The target is a cupin domain-containing protein from Lactiplantibacillus plantarum: RTSKIEFVSVKLNLGNHTIMNNVSDHDDDQGGFEMAVTKIDLKTTMTYREHAITSKSFARKLGIELPFAMYAMAAGESISAEQSTLTRLFEVVDGTLTVRLATETDQEVHAGEMLVVPAHTVHTLVAEQPCQFIQLETK

The starting design is a 69-residue minibinder: DEEELEEIFLELLELVEPTIEELIAEFKEDDADEEVEYLTIGGYRLRIRLYVDPETGEIWLDLSVRRLD

A model of the two together, with the target as the first chain:
């Protein structure tokens, strides 16, 4: 079997993006991790697109040093054969995420539930219906 | 074959250019560190990644394509 994992890529610089209207304050020149308390509306932040998998990360802006992202998967989409060197936490916000494991029965994770997948555990994420979830990784 | 994949990549980019423009606008409005979209088109998966370089504040668009098995 000639399975080729080949890809082609290009990067483009789109220029500066400044949110704060060039507010370069005198005593706050990116000196630390001072963060305001922030509330995120999970359902409105994650956007479904047909035939797509989307993710958004605010980790750095929120002072979260470990991988953190929010996902929306259209019906019929999947992310195959994933694994991490970290523990993965999947919290489902909307719909149901199906997690397929090599040695176990599929796990259906409903809205309001969380699944903990240990490091080095191969898993496949499947959205039979549209779903939104948060993925966090930790030791 | 990489040359064939490059030709397909360019064709896919032309096809999805309006979508890329929409994603760029959304990214700027969301003010996120990173947003990624995967699109499945035919036997290919296109990855559209937008992120902010934390050292420069510049926005980068990282586009890639791979063949699905």
């Amino acid at each position: 079997r000639t399975s080729k994992i080949e890809f082609v890529s290009v990067k483009l610089n789109l220029g500066n993006h400044t949110i704060m209207n060039n507010v370069s304050d005198h005593d706050d020149d990116q000196g630390g991790f001072e963060m305001a308390v922030t509330k995120i509306d999970l359902k409105t932040t994650m956007t479904y697109r047909e035939h797509a998998i989307t993710s958004k990360s605010f980790a750095r802006k929120l002072g979260i040093e470990l991988p953190f992202a929010m996902y929306a998967m259209a019906a019929g989409e999947s992310i195959s054969a994933e694994q991490s060197t970290l523990t993965r936490l999947f919290e489902v916000v909307d719909g149901t995420l199906t997690v397929r494991l090599a040695t176990e029965t599929d796990q259906e994770v409903h809205a309001g539930e969380m699944l903990v997948v240990p490091a080095h555990t191969v898993h496949t994420l499947v959205a039979e219906q549209p779903c939104q979830f948060i993925q966090l990784e930790t030791k | 074959d990489e040359e064939e994949l490059e030709e397909i990549f360019l064709e896919l980019l032309e096809l999805v250019e309006p979508t890329i423009e929409e994603l760029i606008a959304e990214f700027k409005e969301d003010d996120a560190d990173e947003e990624v979209e995967y699109l499945t088109i035919g036997g290919y998966r296109l990855r559209i990644r937008l992120y902010v370089d934390p050292e420069t504040g510049e926005i980068w668009l990282d586009l890639s394509v791979r063949r699905l098995d």

The site has two main parts. Binder strand 1 pairs with the target strand from I53 to S57, and nearby acidic binder residues meet target R49, K56 and K61. Binder strand 3 runs along the target's N-terminal stretch from V8 to G15, which the binder's helix also touches. All structures and outcomes here come from computation, with nothing measured at the bench. Each variant is compared with the reference, meaning the best design so far.

The first variant changes E to N at position 35 and L to V at position 50, and its computed outcome is negative for binding. N35 still rests against target K56 but cannot form the salt bridge that E35 makes, while V50 loses a marginal contact with target L14. Either substitution could be responsible, and the starting design remains the reference.

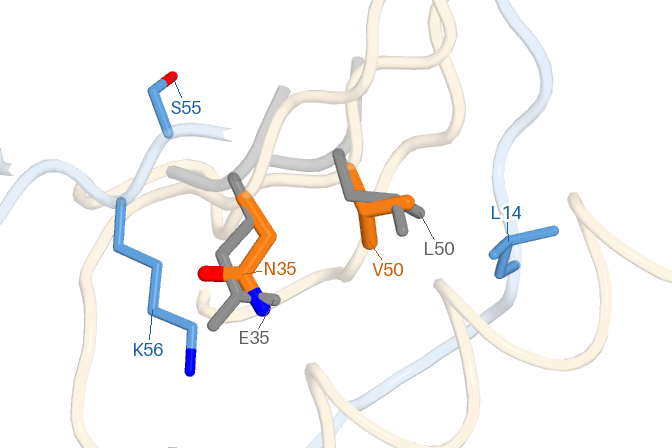
E to N at position 35 and L to V at position 50, with old side chains in gray, new ones in orange and target L14, S55 and K56 in blue. Dashes in these pictures mark polar contacts in a single prediction; only those that persist from model to model count as bonds in the text.

The variant with D to N at position 33 looks like a step backward in the prediction. D33 hydrogen-bonds to the backbone of target A59, R60 and K61. N33 keeps the main-chain pairing with target S57 but loses those bonds, and salt bridges from binder E26 and D31 to target K56 and K61 also go. A carboxylate probably suits this spot because it can cap the exposed backbone NH groups where a target helix begins.

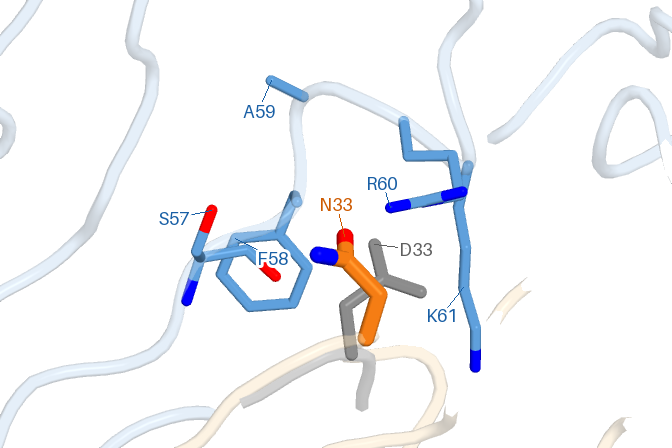
D to N at position 33, beside target S57 through K61.

Changing L to P at position 63 is predicted to benefit binding relative to the reference. Proline keeps the backbone pairing with target V10 but gives up leucine's packing against it. The contacts do not explain the gain, though the ring may stiffen strand 3 in a useful shape. This variant becomes the reference.

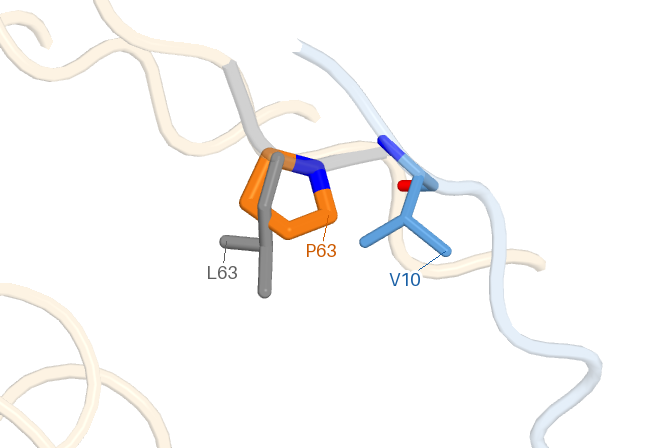
L to P at position 63, beside target V10.

Following V to E at position 52, the binder is expected to bind more weakly. V52 only grazes target R60, whereas E52 forms a salt bridge with target K61. However, binder D31 loses its own bridge to that lysine, and binder T40 loses a hydrogen bond to target E77. The new charge seems to displace an existing partner, and it is not kept.

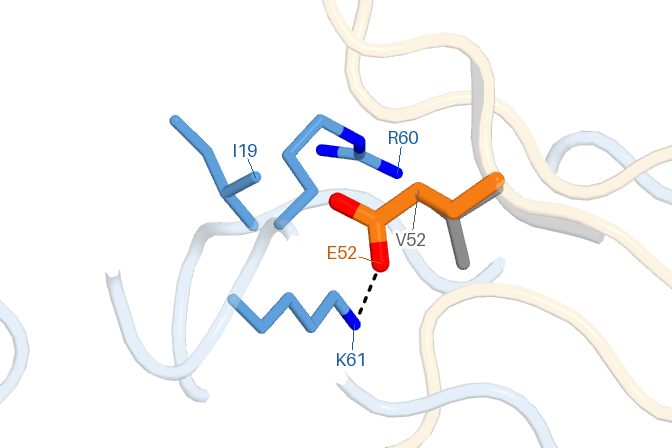
V to E at position 52, with target I19, R60 and K61.

For D to L at position 30 together with I to V at position 59, the computed outcome is strongly negative for binding. L30 lies against target K56 and F58 but forfeits the salt bridge to K56. V59 keeps its backbone bonds and its contact with target L14, but no longer reaches target H17. The lost charge is a plausible cause, although this pair does not isolate it.

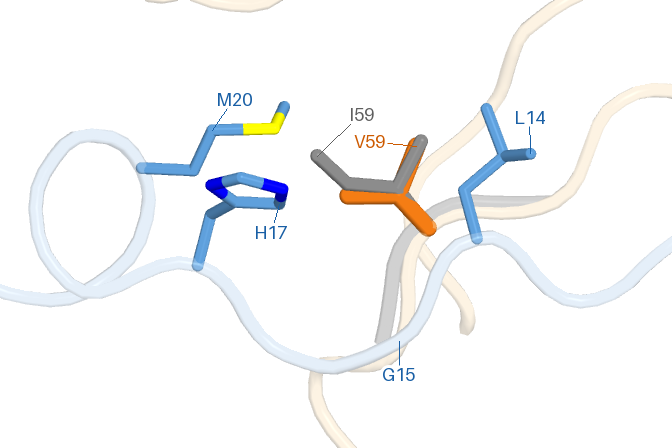
I to V at position 59, with target L14, G15, H17 and M20.

The variant combining A to V at position 32, E to I at position 35 and Y to K at position 38 looks like an improvement as modelled. V32 touches target S57 as well as F58. I35 rests on target K56, as does E35, which has no salt bridge in this reference. K38 keeps the backbone pairing with target I53 without tyrosine's packing.

Nearby, binder D31 trades its bridge to target K61 for a backbone bond to target A59 and contact with L62, while binder D33 loses some contacts. The loop may be better seated overall, but no single substitution can take the credit. All three carry forward.

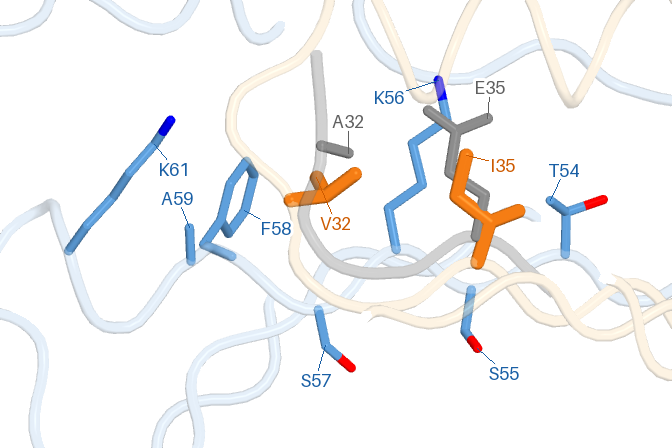
A to V at position 32 and E to I at position 35, with target T54 through A59 and K61.

Changing V to Q at position 32 and R to I at position 67 is predicted to be detrimental to binding. Q32 contacts target K56 in place of S57 and retains F58. Binder D31 returns to its bridge with target K61, losing the backbone bond to target A59. Neither residue at position 67 makes a lasting target contact, so the loop change is the likelier cause, though an indirect effect remains possible.

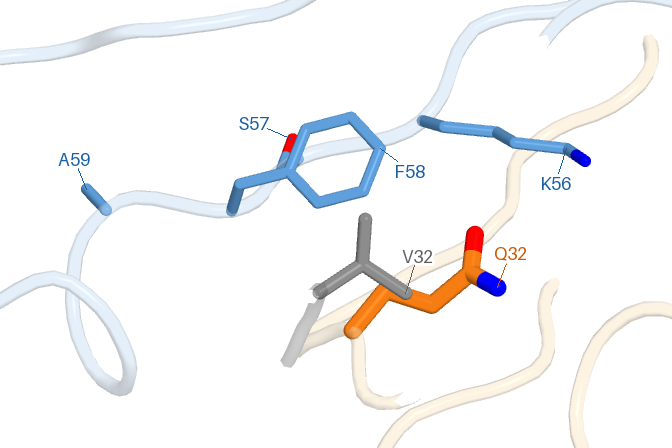
V to Q at position 32, beside target K56 through A59.

Following E to A at position 37 and I to V at position 59, the binder is expected to bind more strongly. A37 gives up a salt bridge with target R49 and a hydrogen bond to target T54. V59 still touches target L14, but its backbone now pairs with target L12 instead of L14 and G15, suggesting that strand 3 has changed register.

That alignment may outweigh the lost contacts, and both substitutions enter the reference. V59 also appears in the earlier losing pair with L30, where its backbone partners do not change, so its effect may depend on context.

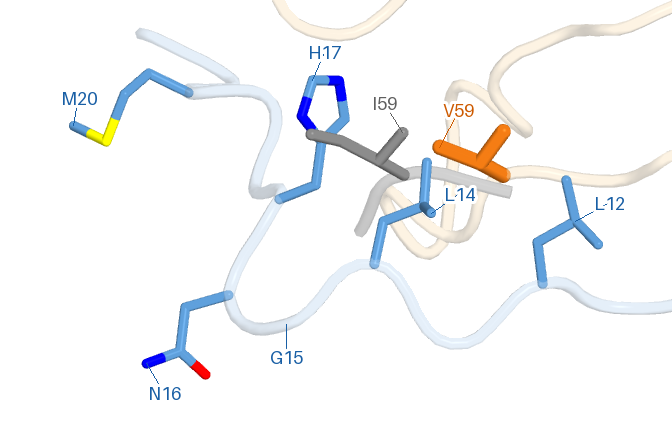
I to V at position 59, with target L12, L14 through H17 and M20.

With D to M at position 53 and W to Y at position 60, the computed outcome is essentially flat for binding. Position 53 has no persistent target contact in either form. Y60 retains tryptophan's packing against target V10 and K11 and loses that against S9, so a smaller aromatic ring appears adequate. The reference is unchanged.

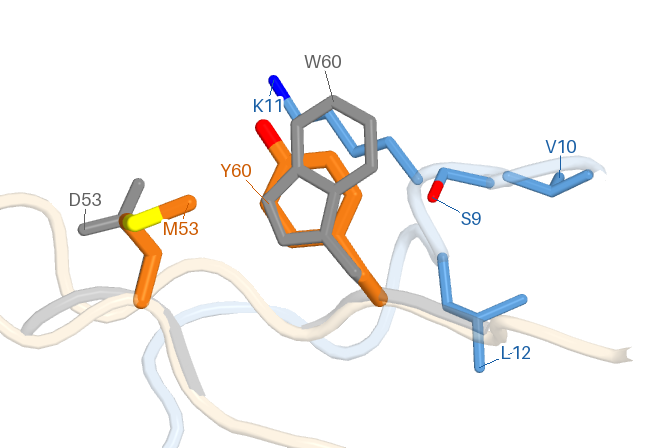
W to Y at position 60 and D to M at position 53, with target S9 through L12.

Honestly, the variant with E to L at position 22 looks like a large step backward for predicted binding. E22 reaches from the helix to form a salt bridge with target R49, which leucine merely brushes. Binder R45 also loses its hydrogen bond to the backbone of target H51. This lone substitution suggests that the target arginine needs an acidic partner here.

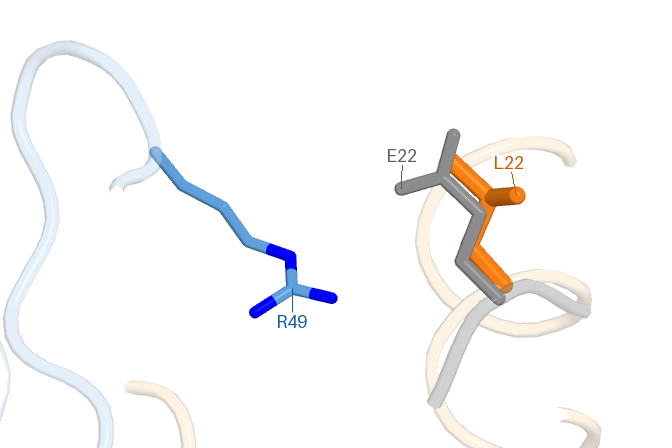
E to L at position 22, beside target R49.

Changing F to G at position 27, K to W at position 38 and G to I at position 57 is likely, by the prediction, to harm binding. G27 loses the ring's contact with target H17, while W38 adds packing against target I53 and I57 against target L12. The binder shifts on the target, and its V59 loses contact with target L14. The added bulk apparently fails to compensate, and glycine may also loosen the helix.

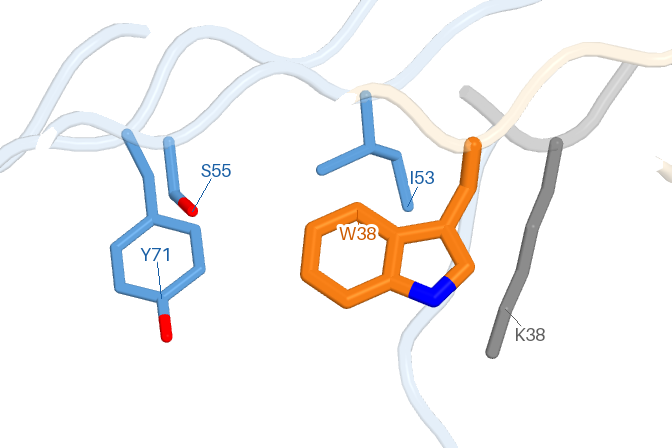
K to W at position 38, with target I53, S55 and Y71.

Following V to A at position 32, D to Y at position 62 and R to Q at position 66, the binder is expected to bind far more weakly. A32 keeps target F58 and gains a backbone hydrogen bond to target K61, but loses target K56 and S57. Y62 settles against target S9, and Q66 touches target K4 as arginine does. Binder D33 gains contacts, while binder D31 loses target L62 and binder R45 loses target H51. Reduced packing at position 32 may contribute, but these mixed changes do not explain the size of the drop.

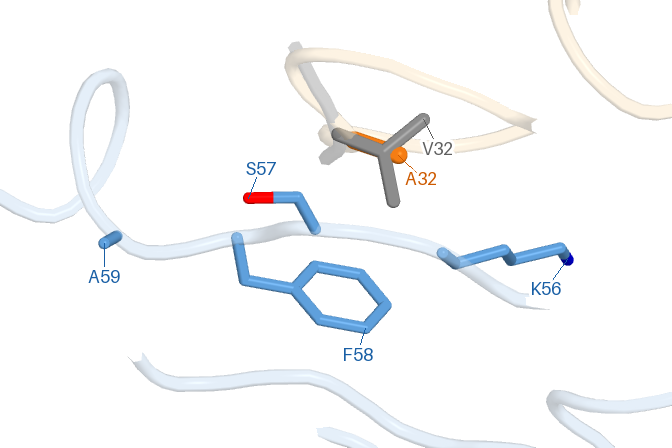
V to A at position 32, beside target K56 through A59.

For A to G at position 37 with P to A at position 63, the computed outcome is negative for binding. Position 37 only skims target I53 and T54 either way. In this reference P63 pairs with the backbone of target F7 and packs against that residue, and A63 does neither. Binder L39 and L61 also lose their packing against target A52 and L12, respectively. Both substitutions add backbone freedom, which may make the strands less well ordered.

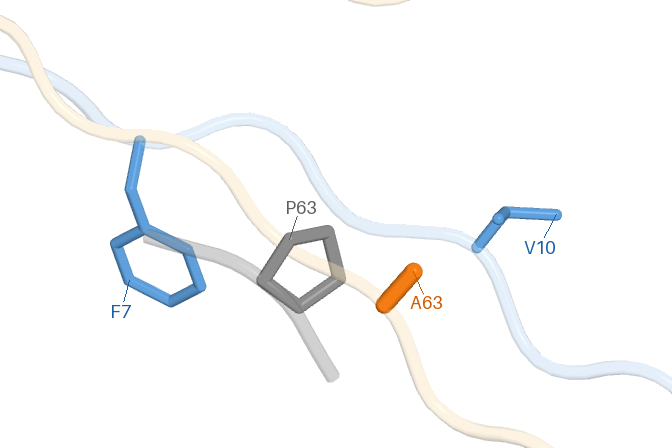
P to A at position 63, with target F7 and V10.

The variant with D to I at position 30 and T to N at position 40 looks like a setback as modelled. I30 touches target T45 and K56 but loses the salt bridge to K56. N40 keeps the backbone pairing with target H51 and adds a hydrogen bond to target E77. Packing elsewhere is both gained and lost. As with leucine at position 30, greasy contact seems a poor replacement for the charge, though neither substitution is tested alone.

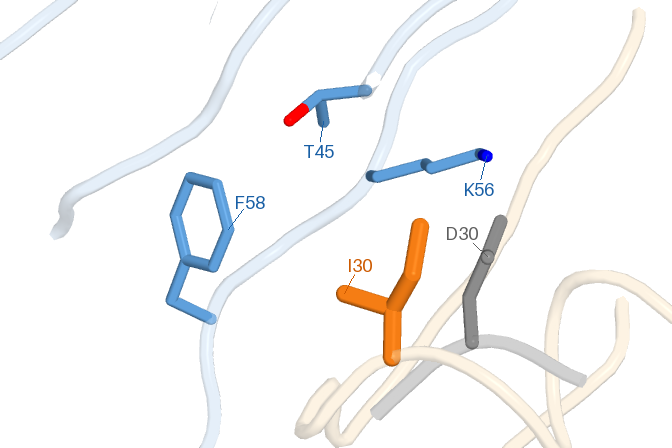
D to I at position 30, with target T45, K56 and F58.

Changing E to Q at position 6, E to M at position 26 and L to Q at position 61 is predicted to be highly detrimental to binding. Q6 loses contact with target I5. M26 lies against target R49 but forfeits the salt bridges to R49 and K56. Q61 pairs with target L12 instead of V10 as the binder moves, and binder E22 and D30 lose their salt bridges too. Disruption of this acidic cluster probably matters, although a polar residue replacing L61 could contribute.

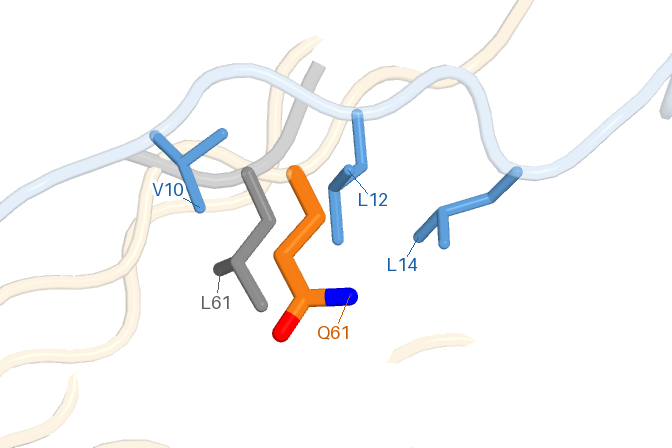
L to Q at position 61, with target V10, L12 and L14.

Following E to K at position 26, the binder is expected to bind far more weakly. A residue that bridges target R49 and K56 now brings a positive charge close to R49. The binder repositions, with its E29 and D30 taking up that arginine while the bridges from binder E22 to target R49 and binder D30 to target K56 break. Lost attraction and added repulsion are the likely causes.

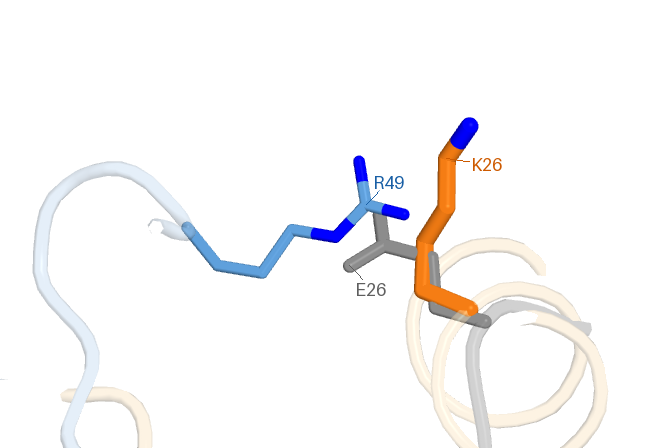
E to K at position 26, beside target R49, with the old binder superimposed on the new pose.

The best design overall is the reference established by E to A at position 37 and I to V at position 59: DEEELEEIFLELLELVEPTIEELIAEFKEDDVDEIVAKLTIGGYRLRIRLYVDPETGEVWLDPSVRRLD

It also carries V32, I35, K38 and P63 from earlier variants. It is predicted to bind far better than the starting design, and its interface is modelled with confidence.

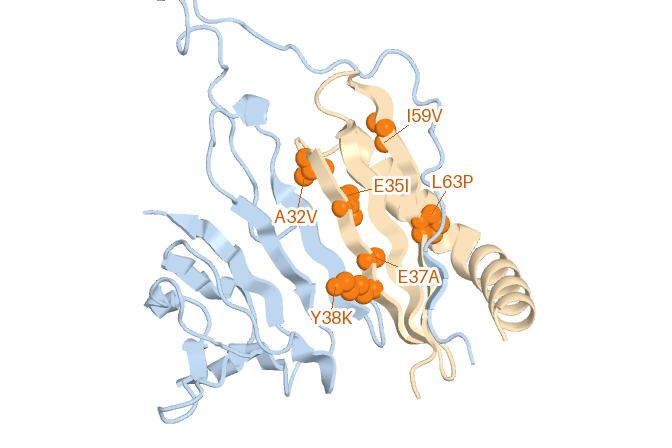
The whole final complex, with the target in pale blue, the binder in pale orange and side chains that differ from the start as orange spheres.

Against this target, the predictions favor a binder that pairs its backbone along two segments: strand 1 and the preceding loop with target H51 to A59, and strand 3 with target S3 to L12. The clearest side-chain preferences are acidic. Binder E22 and E26 meet target R49, binder E26 and, less certainly in importance, D30 hold target K56, and binder D33 bonds to the backbone at target R60.

Proline is favored at binder position 63. Variants with combined substitutions give more tentative support to valine at 32 against target K56 to F58, and to hydrophobic residues at 27, 59 and 61 against target H17, L14 and L12. Position 60 appears to accept W or Y, and positions 35 and 37 need not be acidic. The predictions argue against neutralizing or reversing the key acids, adding a competing acid at position 52, or gaining local packing at the expense of established salt bridges and strand alignment.